# Mutating a minibinder against Hikeshi

The target is human protein Hikeshi (HIKESHI).

Target sequence: MFGCLVAGRLVQTAAQQVAEDKFVFDLPDYESINHVVVFMLGTIPFPEGMGGSVYFSYPDSNGMPVWQLLGFVTNGKPSAIFKISGLKSGEGSQHPFGAMNIVRTPSVAQIGISVELLDSMAQQTPVGNAAVSSVDSFTQFTQKMLDNFYNFASSFAVSQAQMTPSPSEMFIPANVVLKWYENFQRRLAQNPLFW

Starting binder: TPYAKAMLLRWKAILYRKQGDLEKAIEKLEEALRLNPKDPYAYQSLGKIYFRKGELEKAKEAFERAIEINPDNPLAWYRLARLYEEEGDTEEALKELEEAYELAPQNEEIKKELERLEK

The predicted pose of the binder on its target:
Amino acid sequence: MFGCLVAGRLVQTAAQQVAEDKFVFDLPDYESINHVVVFMLGTIPFPEGMGGSVYFSYPDSNGMPVWQLLGFVTNGKPSAIFKISGLKSGEGSQHPFGAMNIVRTPSVAQIGISVELLDSMAQQTPVGNAAVSSVDSFTQFTQKMLDNFYNFASSFAVSQAQMTPSPSEMFIPANVVLKWYENFQRRLAQNPLFW
Amino acid sequence: TPYAKAMLLRWKAILYRKQGDLEKAIEKLEEALRLNPKDPYAYQSLGKIYFRKGELEKAKEAFERAIEINPDNPLAWYRLARLYEEEGDTEEALKELEEAYELAPQNEEIKKELERLEK
């Protein structure tokens, strides 16, 4: 469904569902986090005319959650990188999660994803232009590298029936990672901004 | 998979509900529940639709089923409280609203409604 990635941490793919159309990831030790990547896992697209509004929540000085709209993910843009380093003391945004304590751990920040109509999303304004303020080359490179690797590796996936009699598993030939790495390095050397 | 199909059906039901086509929304939710009978969010959606249609007994059954599957969902308790208020049963509405408040004491809407009913 959704994934959440912070540099130097394991990727999270098991969002907590808190409503019919709302999903949450926990971010412990959030004060050390500068960027977060939110992406769709690709197996279940949004219905046509819908997308995901992405929120960041942190506890204020009273321990109350403050929610801020970071931006969006859609079928046309299934991944996004958000800068959160400047948001940990800002004013809250209007948001659909309410003030409820979905996770009972104090001092843990959260990423919230709300599935909404695209028309409704178009009227929302992310806080401080968090999605694209001063994005450095590393952040954009990381996003492009992840997307590129997934698409390349997936093109070589084979069913287990083609390699073994156990059909429930998929396999990737061992050299796919090396092929991807060499191709990506070659393209990057030709155009450092090809992403 | 049956769970992925059930989720797509539930999302289609959200779309139909927002478009005002409550009958198609019910149809999709019932189809989703055949694939995943223990989906508390599908029952919560059905309850909201039946409440809007004025079918209060069906709404109550749906919210109660959602709570039975997941009693830690403050919104299901809140919706049931609003249903009892609609029926004029303020005493029961307060009981359900107190459950919602205990689960989400920072929810401004729940807190406001609890304060209103206690007066």
């Amino acid at each position: 469904m959704f994934g959440c990635l912070v540099a130097g941490r394991l990727v999270q793919t098991a969002a907590q569902q808190v409503a019919e159309d709302k999903f949450v990831f926990d971010l412990p030790d959030y004060e050390s986090i500068n960027h977060v990547v939110v992406f769709m896992l690709g197996t279940i697209p949004f219905p046509e005319g819908m997308g995901g509004s992405v929120y960041f929540s942190y506890p204020d000085s009273n321990g109350m959650p403050v929610w801020q709209l970071l931006g969006f993910v859609t079928n046309g843009k299934p991944s996004a990188i958000f800068k959160i380093s400047g948001l940990k003391s800002g004013e809250g945004s209007q948001h659909p999660f309410g003030a409820m304590n979905i996770v009972r751990t104090p001092s843990v920040a959260q990423i919230g994803i709300s599935v909404e109509l695209l028309d409704s999303m178009a009227q929302q304004t992310p806080v401080g232009n968090a999605a694209v303020s001063s994005v450095d080359s590393f952040t954009q490179f990381t996003q492009k590298m992840l997307d590129n690797f997934y698409n390349f590796a997936s093109s070589f996936a084979v069913s287990q029936a083609q390699m073994t009699p156990s059909p429930s598993e998929m396999f990737i030939p061992a050299n796919v990672v090396l092929k991807w790495y060499e191709n990506f390095q070659r393209r990057l050397a030709q155009n450092p901004l090809f992403w | 998979t049956p769970y992925a199909k059930a989720m797509l059906l539930r999302w289609k039901a959200i779309l139909y509900r927002k478009q005002g086509d409550l009958e198609k929304a019910i149809e999709k939710l019932e189809e989703a529940l055949r694939l995943n009978p223990k989906d508390p969010y599908a029952y919560q959606s059905l309850g909201k639709i039946y409440f809007r249609k004025g079918e209060l007994e069906k709404a109550k059954e749906a919210f109660e089923r959602a709570i039975e599957i997941n009693p830690d969902n403050p919104l299901a308790w809140y919706r049931l409280a609003r249903l009892y208020e609609e029926e004029g049963d303020t005493e029961e509405a307060l009981k359900e609203l107190e459950e919602a408040y205990e689960l989400a004491p920072q929810n401004e809407e729940i807190k406001k409604e609890l304060e209103r009913l206690e007066k």

All structures and binding effects described here come from computation, not measurement.

## 1. Positions 41, 102 and 107

The first variant changes the binder's Y to L at position 41, E to F at 102 and N to I at 107. The starting design has no reliable placement on Hikeshi, so its contacts are unknown. Predicted binding stays equally poor. The variant cannot be placed either, and the start remains the working design.

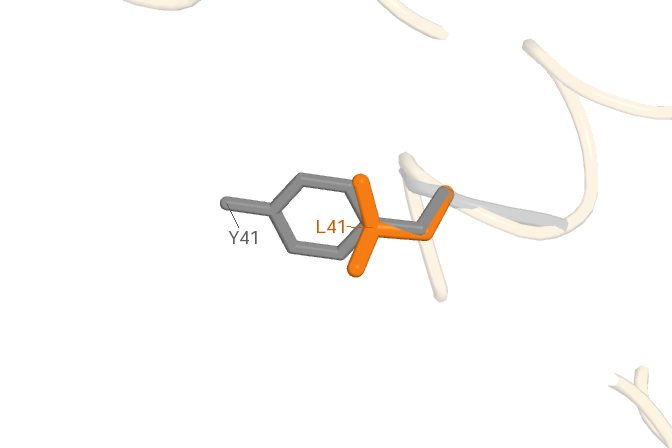
Y to L at position 41, old binder overlaid on the new pose: old side chain gray, new orange, and no target residue (otherwise blue) close enough to draw. The close-ups each come from a single predicted structure, whose polar contacts are dashed; only those that persist from model to model count as bonds in the text.

## 2. Positions 44, 51, 73 and 106

Still without contacts to go on, this variant makes Q to L at position 44, F to K at 51, N to S at 73 and Q to E at 106. The modelled interface improves greatly, and this becomes the working design.

In the binder's loops, E106 rests against target V103 and R104, and S73 grazes target N101. On helix 3, L44 brushes target E20, while K51 has no lasting partner. A negative charge near R104 may help, but no mutation can be credited separately.

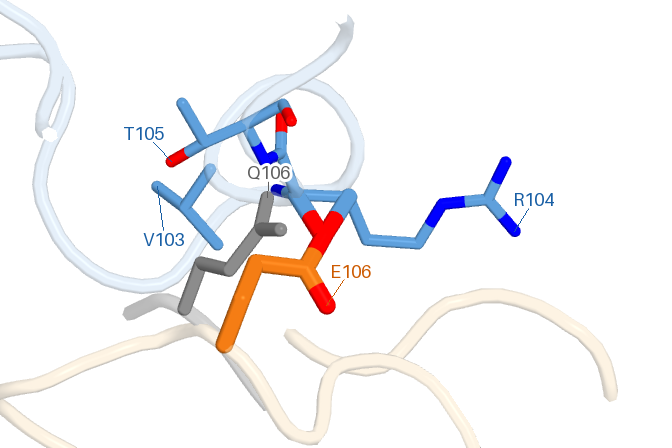
Q to E at position 106 beside target V103, R104 and T105, with the old binder overlaid on the new pose.

## 3. Position 12

K to R at position 12 replaces a helix 1 lysine that just reaches target P47. Predicted affinity hardly moves, and the mutation is dropped. Arginine lies more fully against P47, but swapping one long, positive side chain for another apparently adds little.

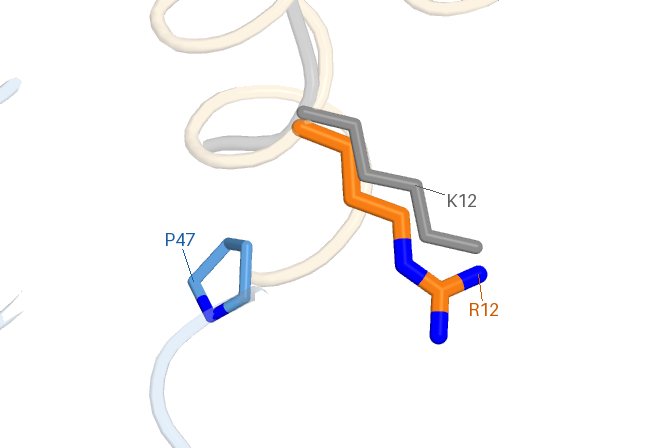
K to R at position 12 beside target P47.

## 4. Positions 44, 51 and 79

Next come L to N at position 44, K to Y at 51 and R to M at 79. Binder L44 skims target E20, K51 is free, and R79 on helix 5 forms a salt bridge with E20.

Predicted affinity falls sharply, so the variant is discarded. The binder no longer docks convincingly. Methionine cannot replace arginine's charge pairing, which is a plausible cause, though the other mutations may contribute.

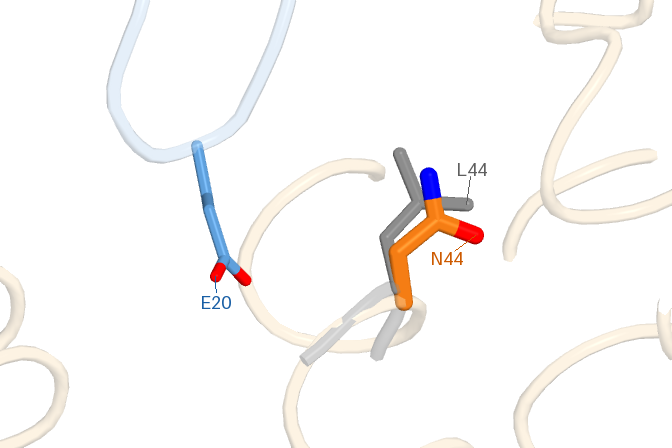
L to N at position 44 beside target E20.

## 5. Position 19

Q to R at position 19 alters a helix 1 residue with no stable target contact. This is predicted to strengthen binding and is carried forward. R19 lightly touches target E48, G49 and L117, although binder L8 loses its packing against target I44. Longer reach and a positive charge near acidic E48 probably explain the gain.

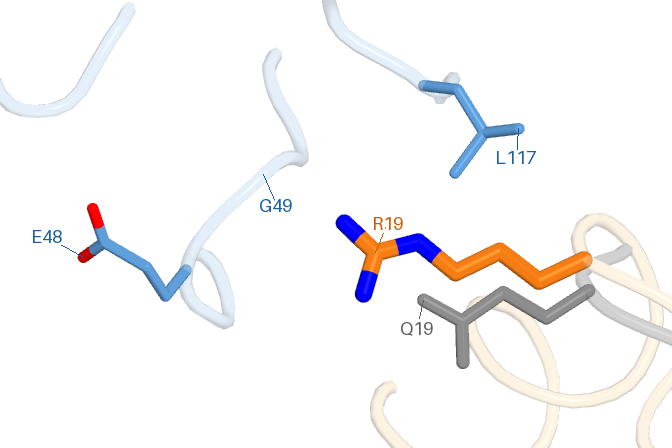
Q to R at position 19 beside target E48, G49 and L117.

## 6. Positions 4, 5, 8, 12 and 15

Helix 1 receives A to V at position 4, K to R at 5, L to F at 8, K to R at 12 and L to M at 15. Beforehand, A4 grazes target I44, K5 is free, L8 skims target P45 and P47, K12 rests on P47, and L15 on target M50.

The modelled interface improves, and all five are kept. V4 now packs against I44, and M15 spans P47 and M50. F8 only brushes I44, R12 only brushes P47, and R5 stays free. Binder R17 and K18 gain salt bridges to target E20 and D21 respectively, while binder I14 leaves M50. Better hydrophobic coverage and charge pairing may both contribute.

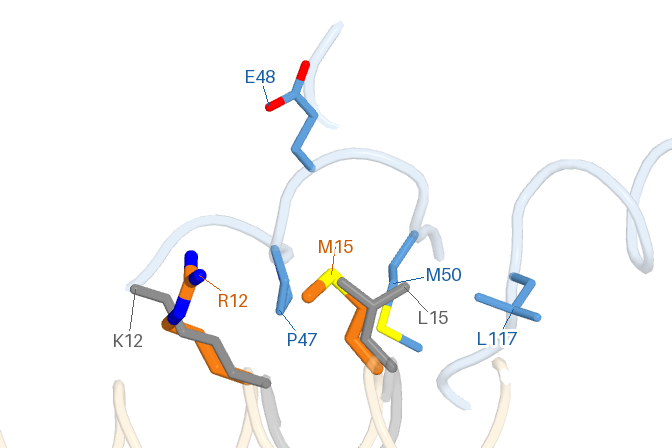
L to M at position 15 and K to R at 12, with target P47, E48, M50 and L117.

## 7. Positions 8, 10 and 45

This variant makes F to M at position 8, R to M at 10 and S to N at 45. The old contacts are all faint: F8 with target I44, R10 with target Q17 and E20, and S45 with E20.

Predicted affinity rises, giving a new working design. N45 settles against E20, and binder Y41 against target V18. M8 and M10 remain marginal, and binder M15 and K18 lose packing on target P47 and M50 respectively. Asparagine may fill the space beside E20 better than serine, though its effect is not isolated.

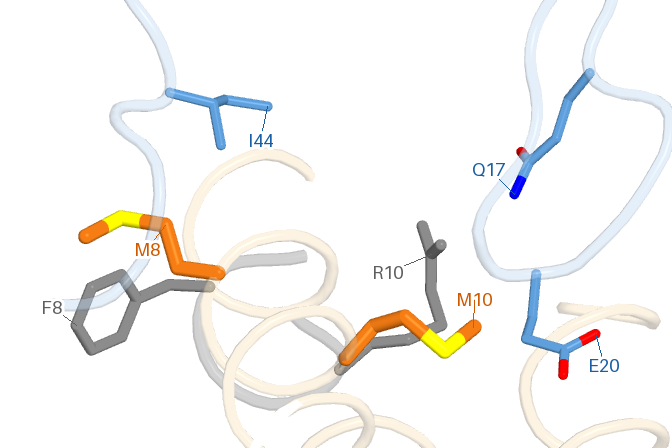
F to M at position 8 and R to M at 10, with target Q17, E20 and I44.

## 8. Positions 24, 65 and 96

K to E at position 24, R to K at 65 and E to A at 96 affect residues on helices 2, 4 and 6 that do not engage Hikeshi. Predicted binding is essentially unchanged, and none is kept. The replacements also lack partners, which probably explains the indifference despite some contact shifts elsewhere.

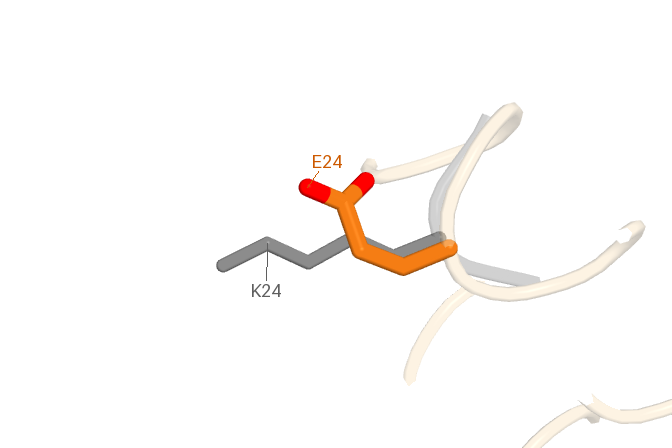
K to E at position 24, with no target residue close enough to draw.

## 9. Position 3

Y to R at position 3 replaces an unengaged tyrosine early in helix 1. Predicted affinity holds level, so the working design stands. Arginine finds no steady partner either, suggesting that this position lies outside the binding surface.

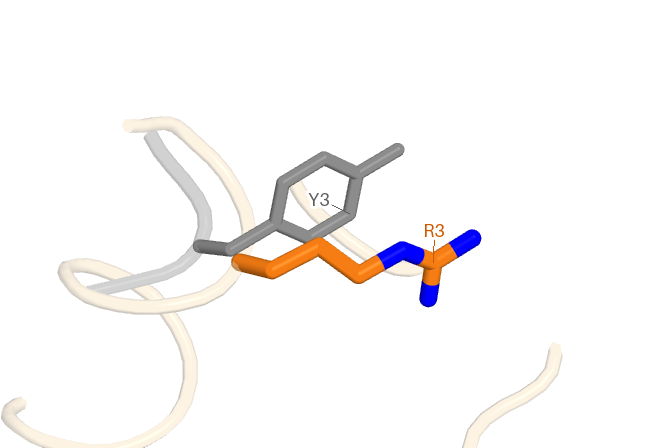
Y to R at position 3, with no target residue in drawing range.

## 10. Positions 15, 21 and 31

Here the binder takes M to L at position 15, D to R at 21 and E to K at 31. Only M15 contacts the target, at M50. The modelled interface is about as good as before, and the variant is set aside. L15 still covers M50, so either hydrophobic side chain seems adequate in this setting.

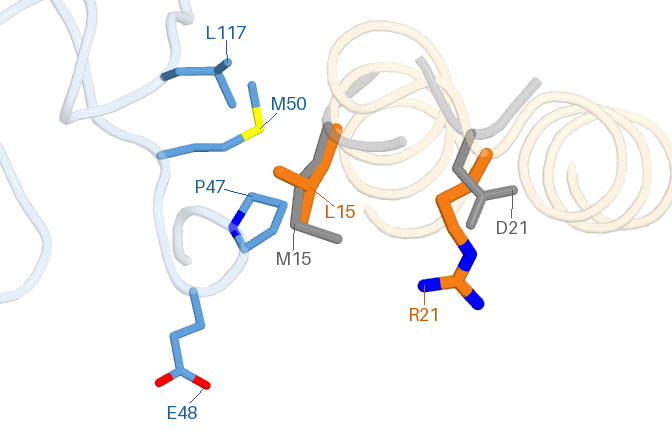
M to L at position 15 and D to R at 21, with target P47, E48, M50 and L117.

## 11. Positions 74 and 109

P to T at position 74 on helix 5 accompanies E to Y at 109 on helix 7. P74 leans on target N101, while E109 lies against target G98 and A99, hydrogen bonding to the A99 backbone.

Predicted affinity rises slightly, and both join the working design. T74 contacts target M100 as well as N101. Y109 keeps the old packing, adds target M64 and P65, and trades the backbone bond for one to target H95. Broader coverage of these loops may account for the small gain.

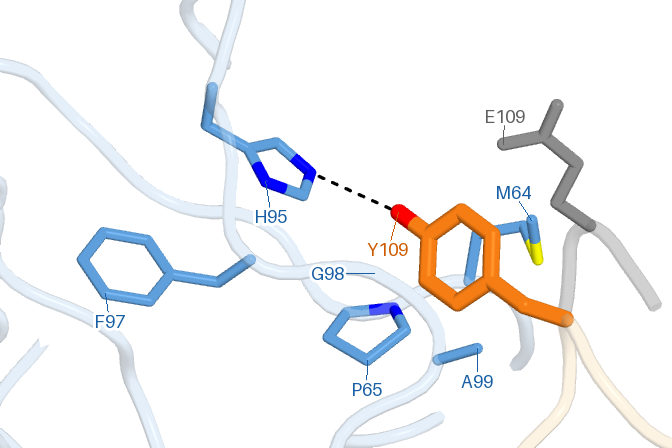
E to Y at position 109 among target M64, P65, H95, F97, G98 and A99.

## 12. Positions 24, 99 and 109

The mutations are K to E at position 24, E to K at 99 and Y to E at 109. Only Y109 engages the target, at M64, P65, H95, G98 and A99. Little changes in predicted binding, and nothing is adopted. E109 touches G98 and recovers the A99 backbone bond, perhaps offsetting the missing ring.

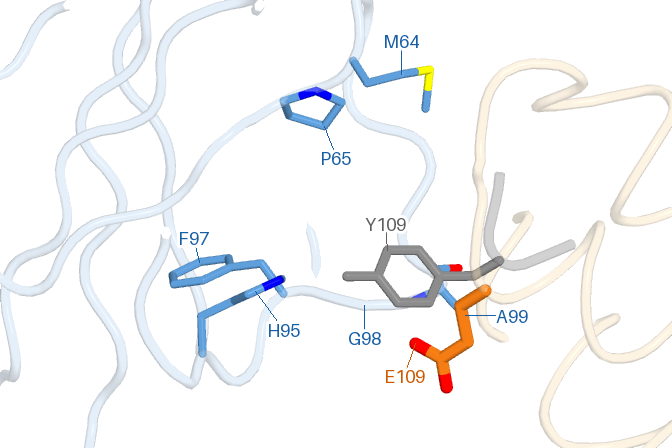
Y to E at position 109 among target M64, P65, H95, F97, G98 and A99.

## 13. Position 55

E to D at position 55 shortens a binder loop residue with no lasting target contact. Predicted affinity is much the same, so E55 stays. Aspartate keeps the charge and also remains unengaged, which likely makes the swap neutral.

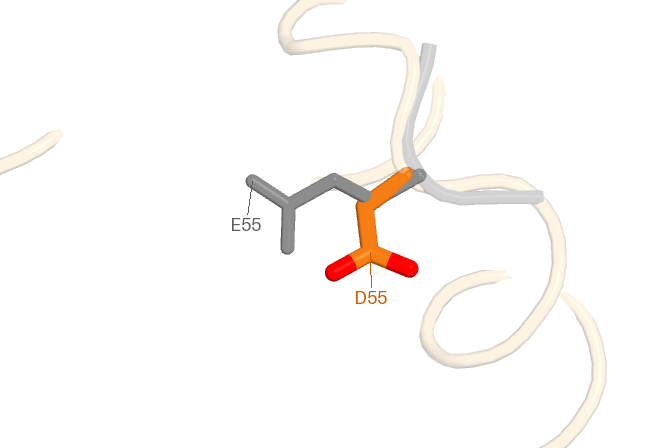
E to D at position 55, with no target residue near enough to show.

## 14. Position 11

W to I at position 11 replaces a helix 1 tryptophan nestled among target M1, F2, F23, I44, P45, F46, P47 and V115. The modelled interface deteriorates, and W11 is retained.

Of those partners, isoleucine reaches only M1 and P47. Binder K48 also loses its salt bridge to target E20. Hydrophobicity alone appears insufficient, since a small, branched side chain cannot cover the same surface as a broad indole ring.

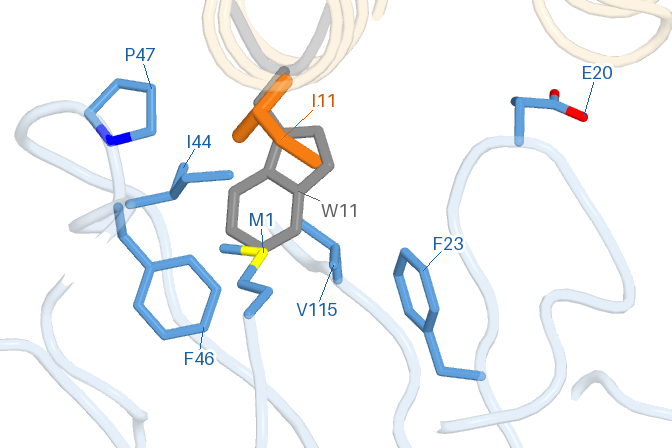
W to I at position 11, with target M1, E20, F23, I44, F46, P47 and V115.

## 15. Positions 15, 74 and 109

This variant combines M to L at position 15, T to P at 74 and Y to E at 109. M15 covers target P47 and M50, T74 covers target M100 and N101, and Y109 spans the target loops around M64 and G98.

The combination is predicted to weaken binding and is rejected. L15 keeps only M50, while P74 and E109 have no steady contact. Since L15 and E109 are tolerated in variants 10 and 12, the cause may be the loss of T74 or several small losses adding up.

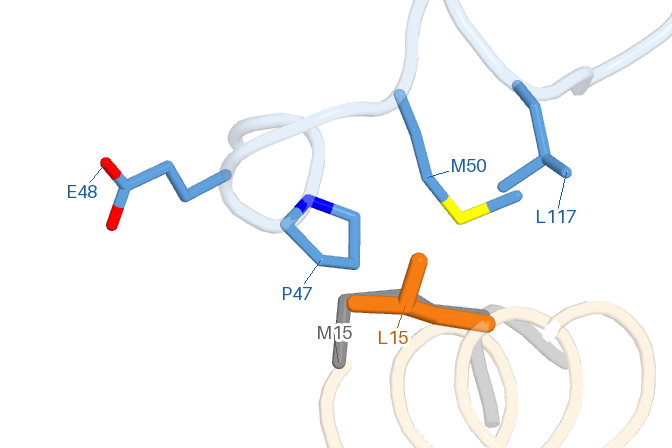
M to L at position 15 beside target P47, E48, M50 and L117.

## 16. Positions 65 and 109

R to K at position 65 changes an unengaged binder residue, and Y to E at 109 removes the ring lying on target M64, P65, G98 and A99. Predicted affinity stays about level, leaving the working design in place. K65 is free, and E109 again bonds to the A99 backbone. Binder T74 gains a hydrogen bond to target N101, so tyrosine seems dispensable when that loop is held in other ways.

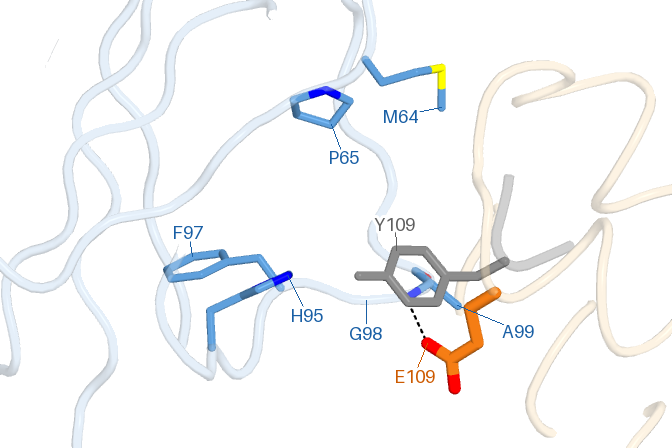
Y to E at position 109 near target M64, P65, H95, F97, G98 and A99.

## What Hikeshi wants from a binder

The best design overall is variant 11, which accumulates the mutations of variants 2, 5, 6 and 7 along with its own. Its predicted binding is far better than the start's, with moderate confidence in the modelled interface.

Final binder: TPYVRAMMLMWRAIMYRKRGDLEKAIEKLEEALRLNPKDPYAYLNLGKIYKRKGELEKAKEAFERAIEINPDSTLAWYRLARLYEEEGDTEEALKELEEAYELAPENEYIKKELERLEK

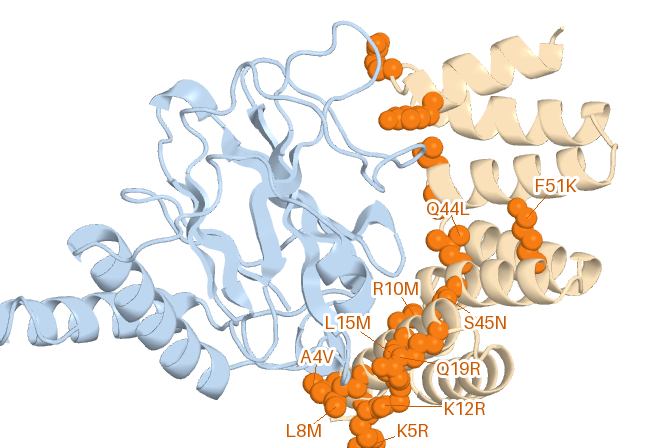
The final complex, with the target pale blue, the binder pale orange and side chains that differ from the start as orange spheres.

The predictions favor a large aromatic residue at binder position 11, filling the hydrophobic patch around target F23 and F46, flanked by nonpolar side chains such as methionine at 7 and 15. They also favor positive charges facing the target's acidic loops: binder R17, K18, K48 and R79 pair with target E20 or D21, and binder R19 hydrogen bonds to the backbone of target E48. Binder Y41 and N45 add packing around E20.

Along the target loop from G98 to N101, the favored design places a small polar threonine at 74 and a backbone-bonding asparagine at 107. Position 109 accepts either tyrosine or glutamate.

The predictions argue against shrinking W11, changing R79 together with L44 and K51, or reverting positions 15, 74 and 109 at once. Mutations confined to unengaged positions, such as 3, 24, 55 and 65, offer little expected benefit.